# Editing a minibinder against a tick BRCT domain-containing protein

The target is a BRCT domain-containing protein from Ixodidae.

Target sequence: MFTGLADTTGEESLGGLMAASPSTCTHLVTDKFRRTVKALSCIAKGIPILSMAWLDSCRASGSFIDHTPFLLKDKAAEKTMKFNLEATLGRAASEGGILNGWSLHATPNVLPPPQDMKEIVSCAGGKYLAKMPTRYADKTVIVSCEEDRRTLAQAKKSRIPVVTAEFVLSGLLRYQLDVEKHTLT

Starting binder: MTAAEAVPLVAQGRIPVSLDLSDDDEEPDLDPETLRKIREAFRKNGSAVDLLYDIVKILKEFSQ

All structures here were modeled, and the binding outcomes are predictions from those models rather than measurements.

## P16N

The first mutant carried P16N, in a binder strand where Pro16 had made backbone hydrogen bonds with the target's Thr26. The edit appeared beneficial to predicted binding.

Asn16 kept those bonds, added backbone pairing with the target's His27, hydrogen-bonded to Thr24 and packed against Cys25. Proline has no backbone NH to donate, so replacing it probably let the strands pair more fully, with the side-chain amide helping. P16N was carried forward into the working design.

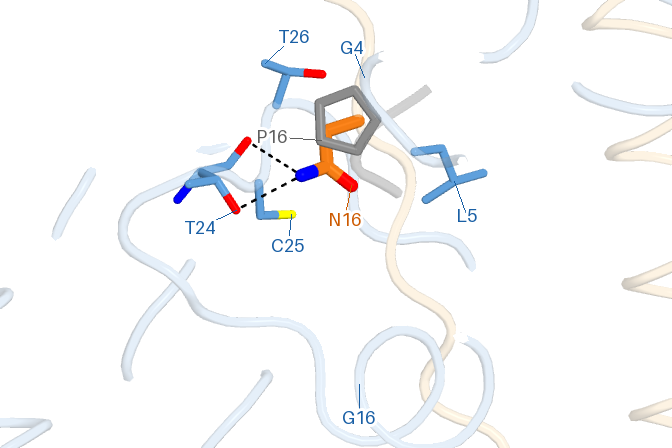
P16N near the target's Thr24, Cys25 and Thr26, with the old side chain gray, the new one orange and target residues blue. Only one of the repeated predictions is pictured each time, with dashes for its possible hydrogen bonds; a bond that most other predictions lack is treated as absent in the text.

## L35Y

Leu35, in the binder's first helix, had no lasting contact with the target. Against the working design, L35Y likely lost on predicted binding.

Tyr35 found no steady partner either, although the binder's Val10 gained a contact with the target's Leu17. The contacts did not explain the loss, and Leu35 stayed.

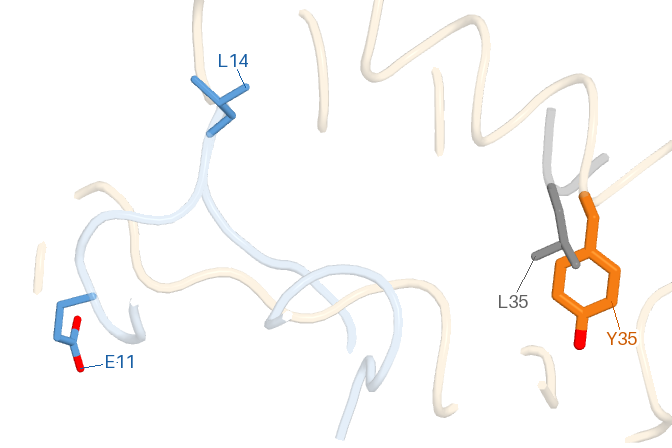
L35Y with the target's Glu11 and Leu14.

## S22Y and Y53L

The binder's Ser22, in a loop, only grazed the target's Arg34 and Thr36. Tyr53, in its second helix, lay against the target's Leu55, Asp56 and Arg59. All told, the S22Y/Y53L variant was predicted to bind much more strongly.

Tyr22 remained at the fringe, while Leu53 kept Leu55 and Arg59 but left Asp56. The pose shifted, bringing the binder's Val17 onto the target's Phe64, Asp20 onto Lys38 and Asp24 onto Thr36. The binder's Asp23 lost its salt bridge to Arg34, and Asp25 lost its hold on Thr36 and Val37. Better overall seating may have outweighed those losses, though this mutant alone could not apportion credit. Both edits joined the working design.

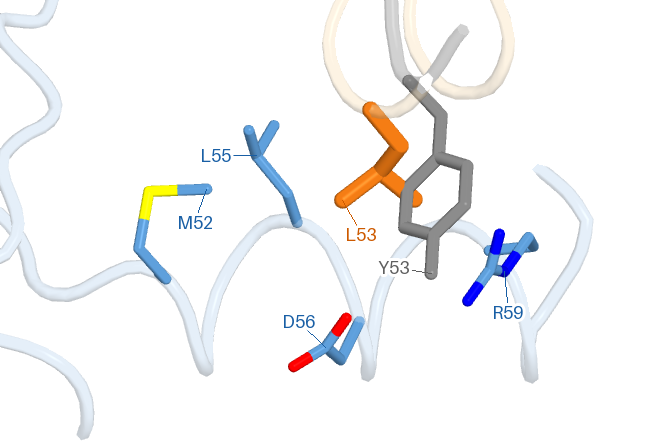
Y53L with the target's Met52, Leu55, Asp56 and Arg59.

## D20Q and L53Y

The binder's Asp20 paired with the backbone of the target's Val29, hydrogen-bonded to Thr30, Arg34 and Thr36, and packed against Leu28, Thr36 and Lys38. Leu53 rested on the target's Leu55 and Arg59. Together, D20Q and L53Y appeared highly detrimental to modeled binding.

In a shifted pose, Gln20 kept the hydrogen bonds but lost Lys38, and Tyr53 traded Leu55 for Asp56. Removing a negative charge beside a lysine could have hurt, as could the bulkier ring. Neither edit was kept.

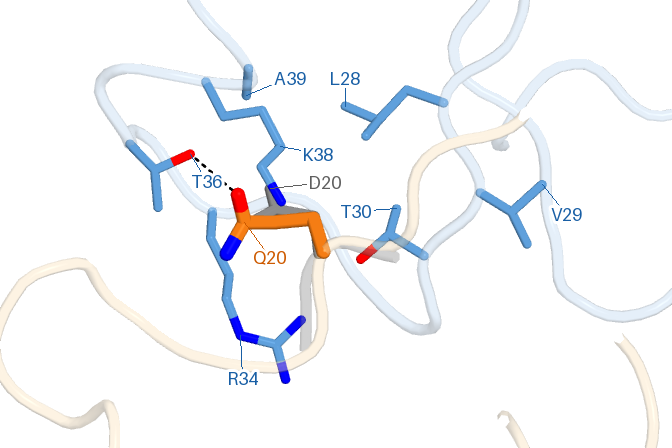
D20Q among the target's Leu28, Val29, Thr30, Arg34, Thr36 and Lys38.

## P8A

Pro8, in a binder loop, packed against the target's Ala20. Compared with the working design, P8A likely lost by a wide margin on predicted binding.

Ala8 made no steady contact, the pose moved, and the binder's Gln12 and Leu51 came off the target's Phe64 and Phe2, respectively. Proline restricts the backbone, so it may have shaped this loop as well as supplying a contact. It was retained.

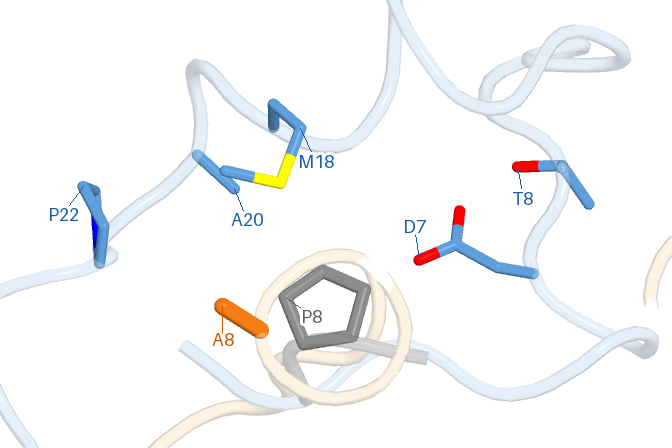
P8A with the target's Asp7, Thr8, Met18, Ala20 and Pro22.

## P8L

This mutant put a larger hydrophobic residue in place of the same Pro8 that sat on the target's Ala20. Overall, the P8L variant was expected to bind far more weakly.

Leu8 only brushed Ala20, and the pose moved again. A salt bridge from the binder's Lys60 to the target's Asp31 did not compensate. With both a small and a large replacement losing, proline's ring shape and rigidity seemed the likeliest explanation, and Pro8 stayed.

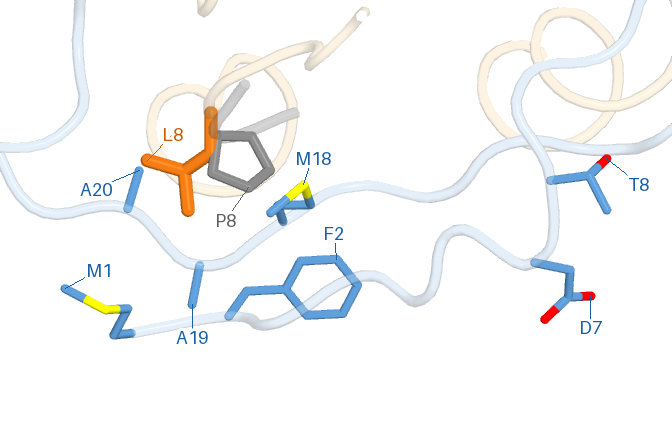
P8L with the target's Met18, Ala19 and Ala20.

## L53Y

Here Leu53, the binder's contact with the target's Leu55 and Arg59, went back to tyrosine while Tyr22 stayed in place. L53Y appeared strongly detrimental to predicted binding.

Tyr53 reached Asp56 again, and the earlier rearrangement reversed. The binder's Asp23 and Asp25 recovered their old partners, while Val17, Asp20 and Asp24 lost their newer ones. This isolated Y53L as the main source of the earlier gain. A compact aliphatic side chain probably let the helix settle against the target in a way the ring did not, so Leu53 was kept.

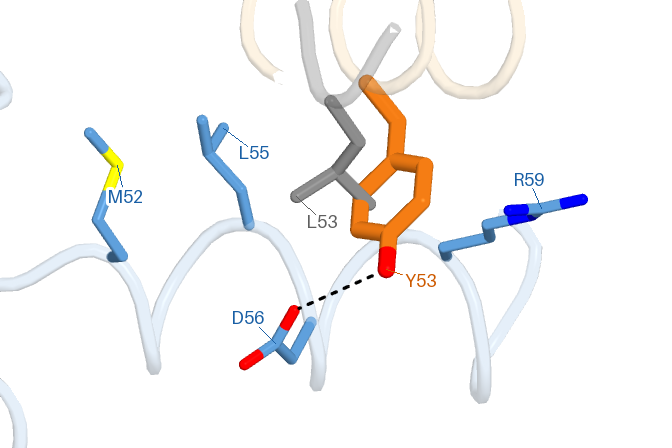
L53Y with the target's Met52, Leu55, Asp56 and Arg59.

## R43E and L53Y

Arg43, in the binder's first helix, had no steady target partner, whereas Leu53 touched the target's Leu55 and Arg59. Against the working design, R43E with L53Y likely lost heavily on modeled binding.

Glu43 also made no lasting contact. Tyr53 hydrogen-bonded to the target's Asp56, but the pose shifted and the same Val17, Asp20 and Asp24 contacts disappeared. Tyrosine alone had already caused a large drop, so little could be inferred about R43E. Both edits were discarded.

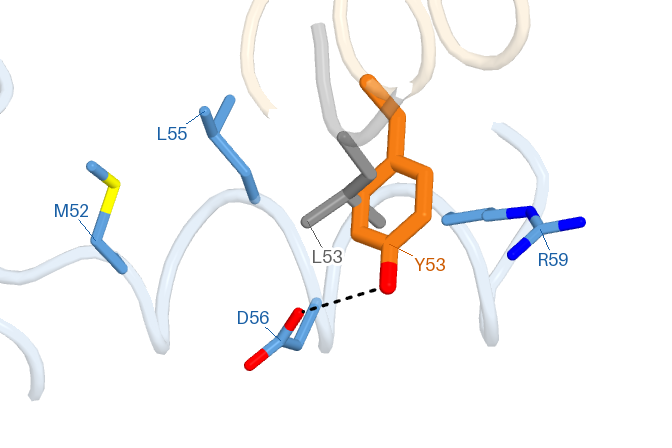
L53Y beside the target's Leu55, Asp56 and Arg59.

## A4D and D25N

Both edits fell in binder loops. Ala4 skimmed the target's Lys38, and Asp25 no longer had a steady partner. All told, the A4D/D25N variant was predicted to bind about as well as the working design.

Asp4 formed a salt bridge with Lys38, while Asn25 stayed unengaged. Exposed charge pairs often add little because water already solvates both partners well, which may have applied here. Neither edit was adopted.

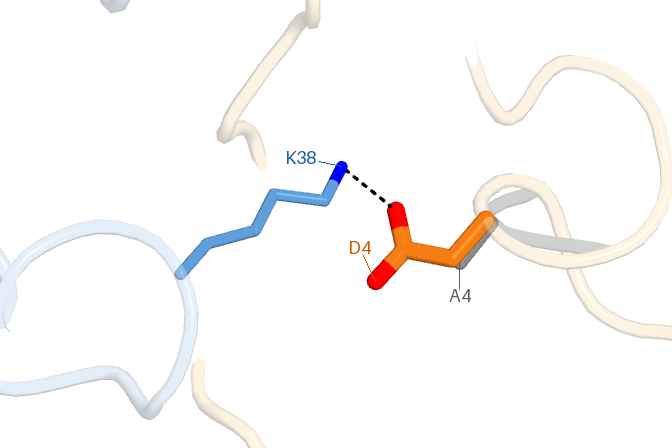
A4D with the target's Lys38.

## A4D and L19V

Ala4 again started at the edge of the target's Lys38. Leu19, in the binder's pairing strand, packed against the target's Val29 and hydrogen-bonded through its backbone to Lys38. A4D with L19V appeared very detrimental to predicted binding.

This time Asp4 made no steady contact. Val19 kept the backbone bond but lost Val29. That missing hydrophobic contact was a plausible cause, although the edits came together, and both were dropped.

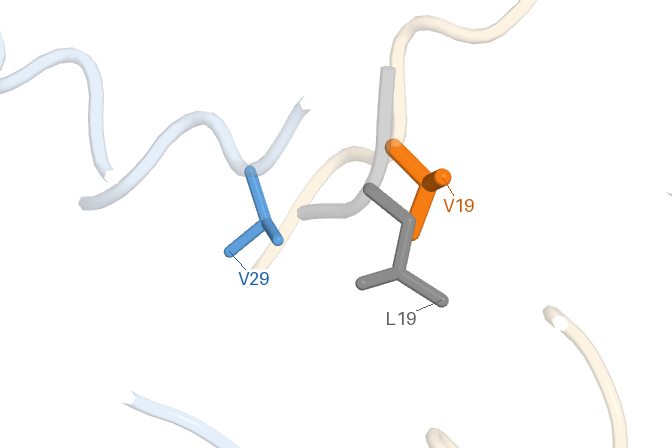
L19V with the target's Val29.

## L19V

This mutant changed only the binder's Leu19, which had contacted the target's Val29 and Lys38. Set against the working design, L19V likely lost badly on computed binding.

Val19 again held the backbone bond and missed Val29, and a new hydrogen bond from the binder's Ser18 to Lys38 did not make up for it. The edit was thus enough to cause a large drop without A4D. Valine generally suits strands, but was probably too short here, and Leu19 remained.

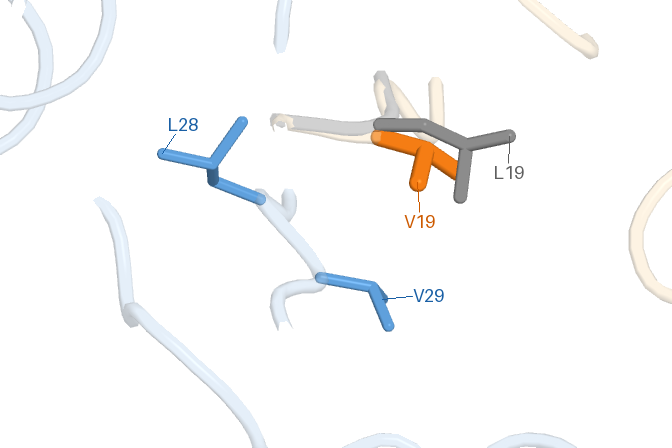
L19V with the target's Leu28 and Val29.

## A6N

Ala6 sat in a binder loop without steady target contact. On balance, the A6N variant was expected to bind much more weakly.

Asn6 made only glancing contact with the target's Ala19, Ala20 and Ser21. The pose shifted, and the binder's Leu51 left the target's Phe2, although Leu19 gained Met18 and Lys60 paired with Asp31. A larger polar side chain may have disturbed the loop, but the contacts gave no clear cause. Ala6 was kept.

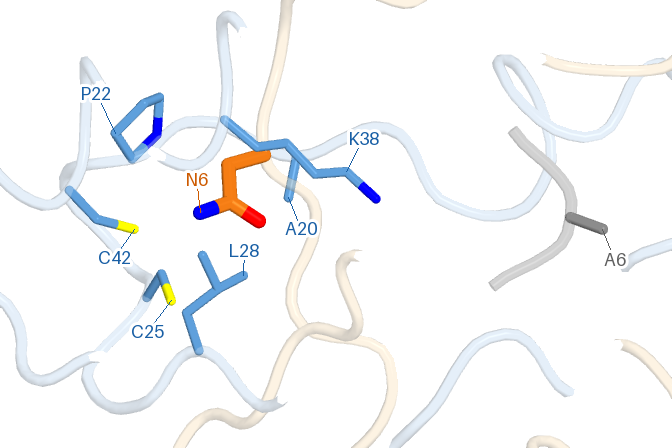
A6N with the target's Ala20, Pro22, Cys25 and Lys38, the old binder laid onto the new pose.

## L21Y and L52V

The binder's Leu21, just past the strand, made a backbone hydrogen bond to the target's Arg34. Leu52, in the second helix, packed against the target's Leu55 and Phe64. L21Y with L52V appeared severely detrimental to modeled binding.

Tyr21 kept its bond and added the target's Met52, while Val52 lost Phe64. The pose moved, and the binder's Leu51 came off Phe2. Valine's shorter reach and poorer fit in helices could explain this, but so could the added bulk at position 21. Neither edit was carried forward.

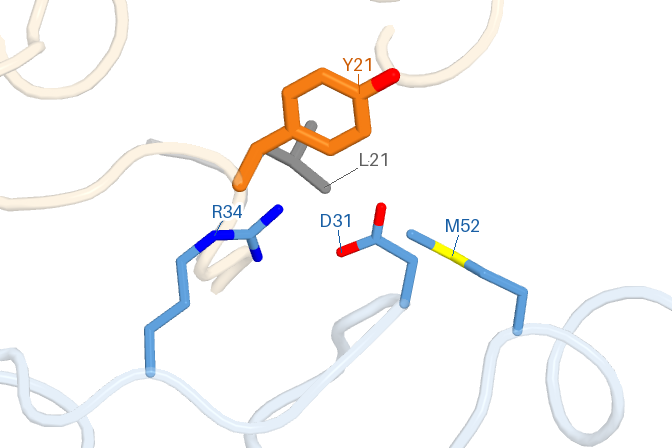
L21Y with the target's Asp31, Arg34 and Met52.

## A48Q

Ala48, in the binder's second helix, nestled against the target's Phe2 and Phe64. Against the working design, A48Q likely lost on predicted binding.

Gln48 kept Phe64 but lost Phe2, as did the binder's Leu51. A long polar side chain was probably a poor match for this aromatic patch, so alanine stayed.

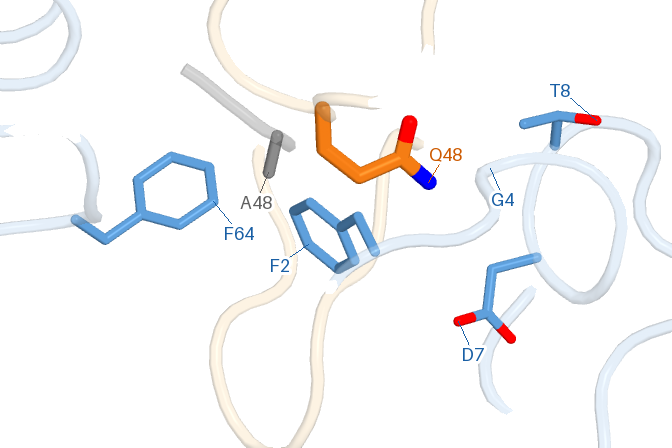
A48Q with the target's Phe2, Gly4, Asp7, Thr8 and Phe64.

## I15V

Ile15, in the binder's pairing strand, lay against the target's His27 and Phe64. All told, the I15V variant was predicted to bind essentially no differently.

Val15 kept both partners, suggesting that either branched hydrophobic residue sufficed. The binder's Gln12 lost Phe64, and Ala48 and Leu51 lost Phe2, so losing Phe2 alone probably did not explain the A48Q result. The working design kept Ile15.

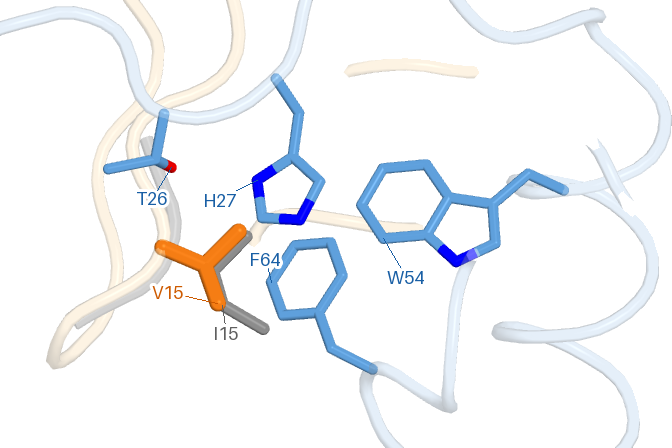
I15V with the target's Thr26, His27, Trp54 and Phe64.

## A4D

The binder's Ala4, in marginal contact with the target's Lys38, was now edited alone. A4D appeared inconsequential for predicted binding.

Asp4 formed the salt bridge to Lys38 again. Its absence in the L19V combination suggested a loosely held pairing, which would fit the lack of benefit. The edit was not adopted.

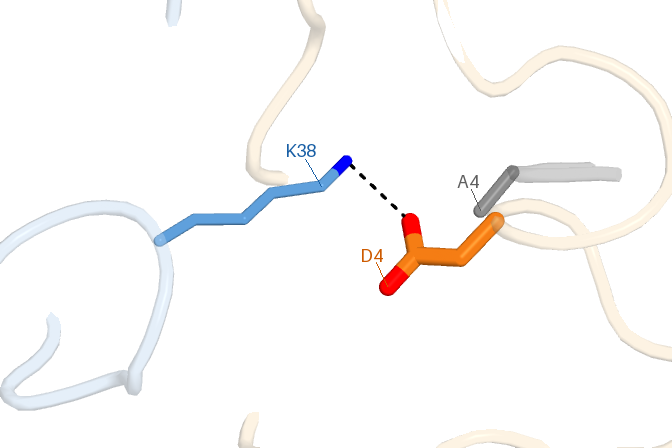
A4D beside the target's Lys38.

## I15V and D29E

The binder's Ile15 touched the target's His27 and Phe64, while Asp29 sat in a loop with no steady partner. Against the working design, I15V with D29E likely tied on modeled binding.

Val15 preserved its contacts and Glu29 made none that lasted. Elsewhere, the binder's Ser18 gained a hydrogen bond to the target's Lys38, and Gln12 left Phe64. Both edits preserved side-chain chemistry, which probably explained the tie, and neither was kept.

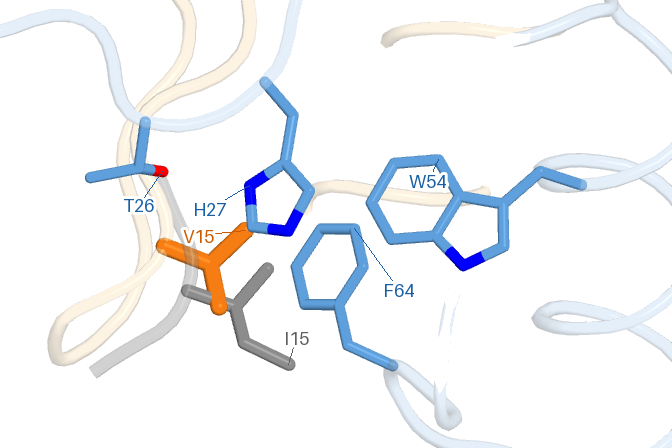
I15V beside the target's His27, Trp54 and Phe64.

## L19T

L19T put a small polar residue where the binder's Leu19 had packed against the target's Val29 and bonded to Lys38. Overall, this variant was predicted to bind far more weakly.

Thr19 kept the Lys38 bond, touched the target's Met18 and hydrogen-bonded to Val29's backbone, but no longer packed against it. In the shifted pose, the binder's Val17 and Ser18 engaged the target's Ala19, while Gln12 and Val17 lost Phe64 and Asn16 lost Cys25. Like valine, threonine probably lacked leucine's hydrophobic reach, so Leu19 stayed.

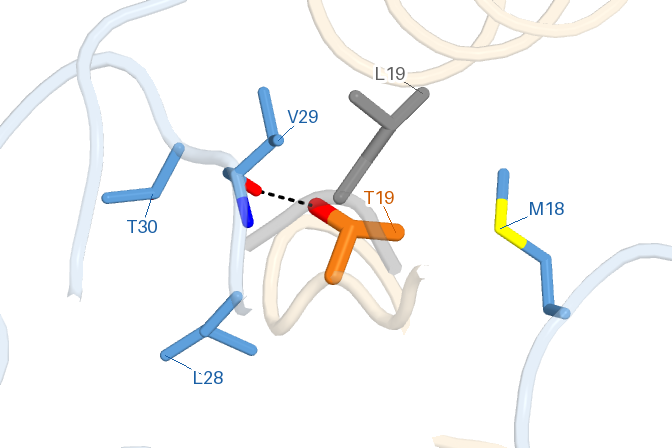
L19T with the target's Met18, Leu28, Val29 and Thr30.

## What the predictions favored

The best design carried P16N, S22Y and Y53L. It was predicted to bind far better than the start, with a confidently modeled interface.

Final binder: MTAAEAVPLVAQGRINVSLDLYDDDEEPDLDPETLRKIREAFRKNGSAVDLLLDIVKILKEFSQ

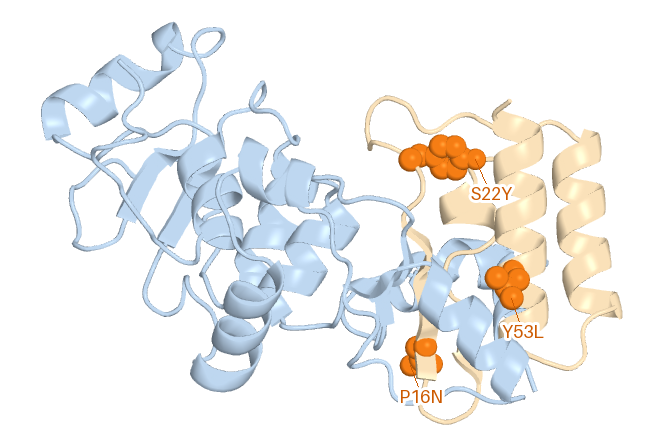
The final complex, with the target pale blue, the binder pale orange and side chains that differ from the start as orange spheres.

The predictions favored a binder strand, residues 15 to 20, paired with the target from Thr26 to Val29. Position 16 did better with asparagine, which offered a backbone NH and a polar side chain, than with proline. Position 19 needed leucine's reach to Val29, while position 15 accepted isoleucine or valine. Asp20 sat within a hydrogen-bond network near the target's Arg34, Thr36 and Lys38, though it was never edited alone.

The binder's second helix carried the other main contact surface, with hydrophobic residues covering the target's Phe2, Met52, Leu55 and Phe64. The models preferred leucine to tyrosine at position 53, and small, nonpolar alanine to glutamine at 48. Leu52 spanned Leu55 and Phe64, but its own contribution was not isolated.

Elsewhere, the predictions favored keeping the binder's Pro8, Ala6 and Leu35, even though the latter two made no steady target contact. An extra salt bridge from position 4 brought no predicted gain. The main things to avoid were short branched residues at 19, tyrosine at 53, and replacements that loosened or enlarged the loop at 8 and 6.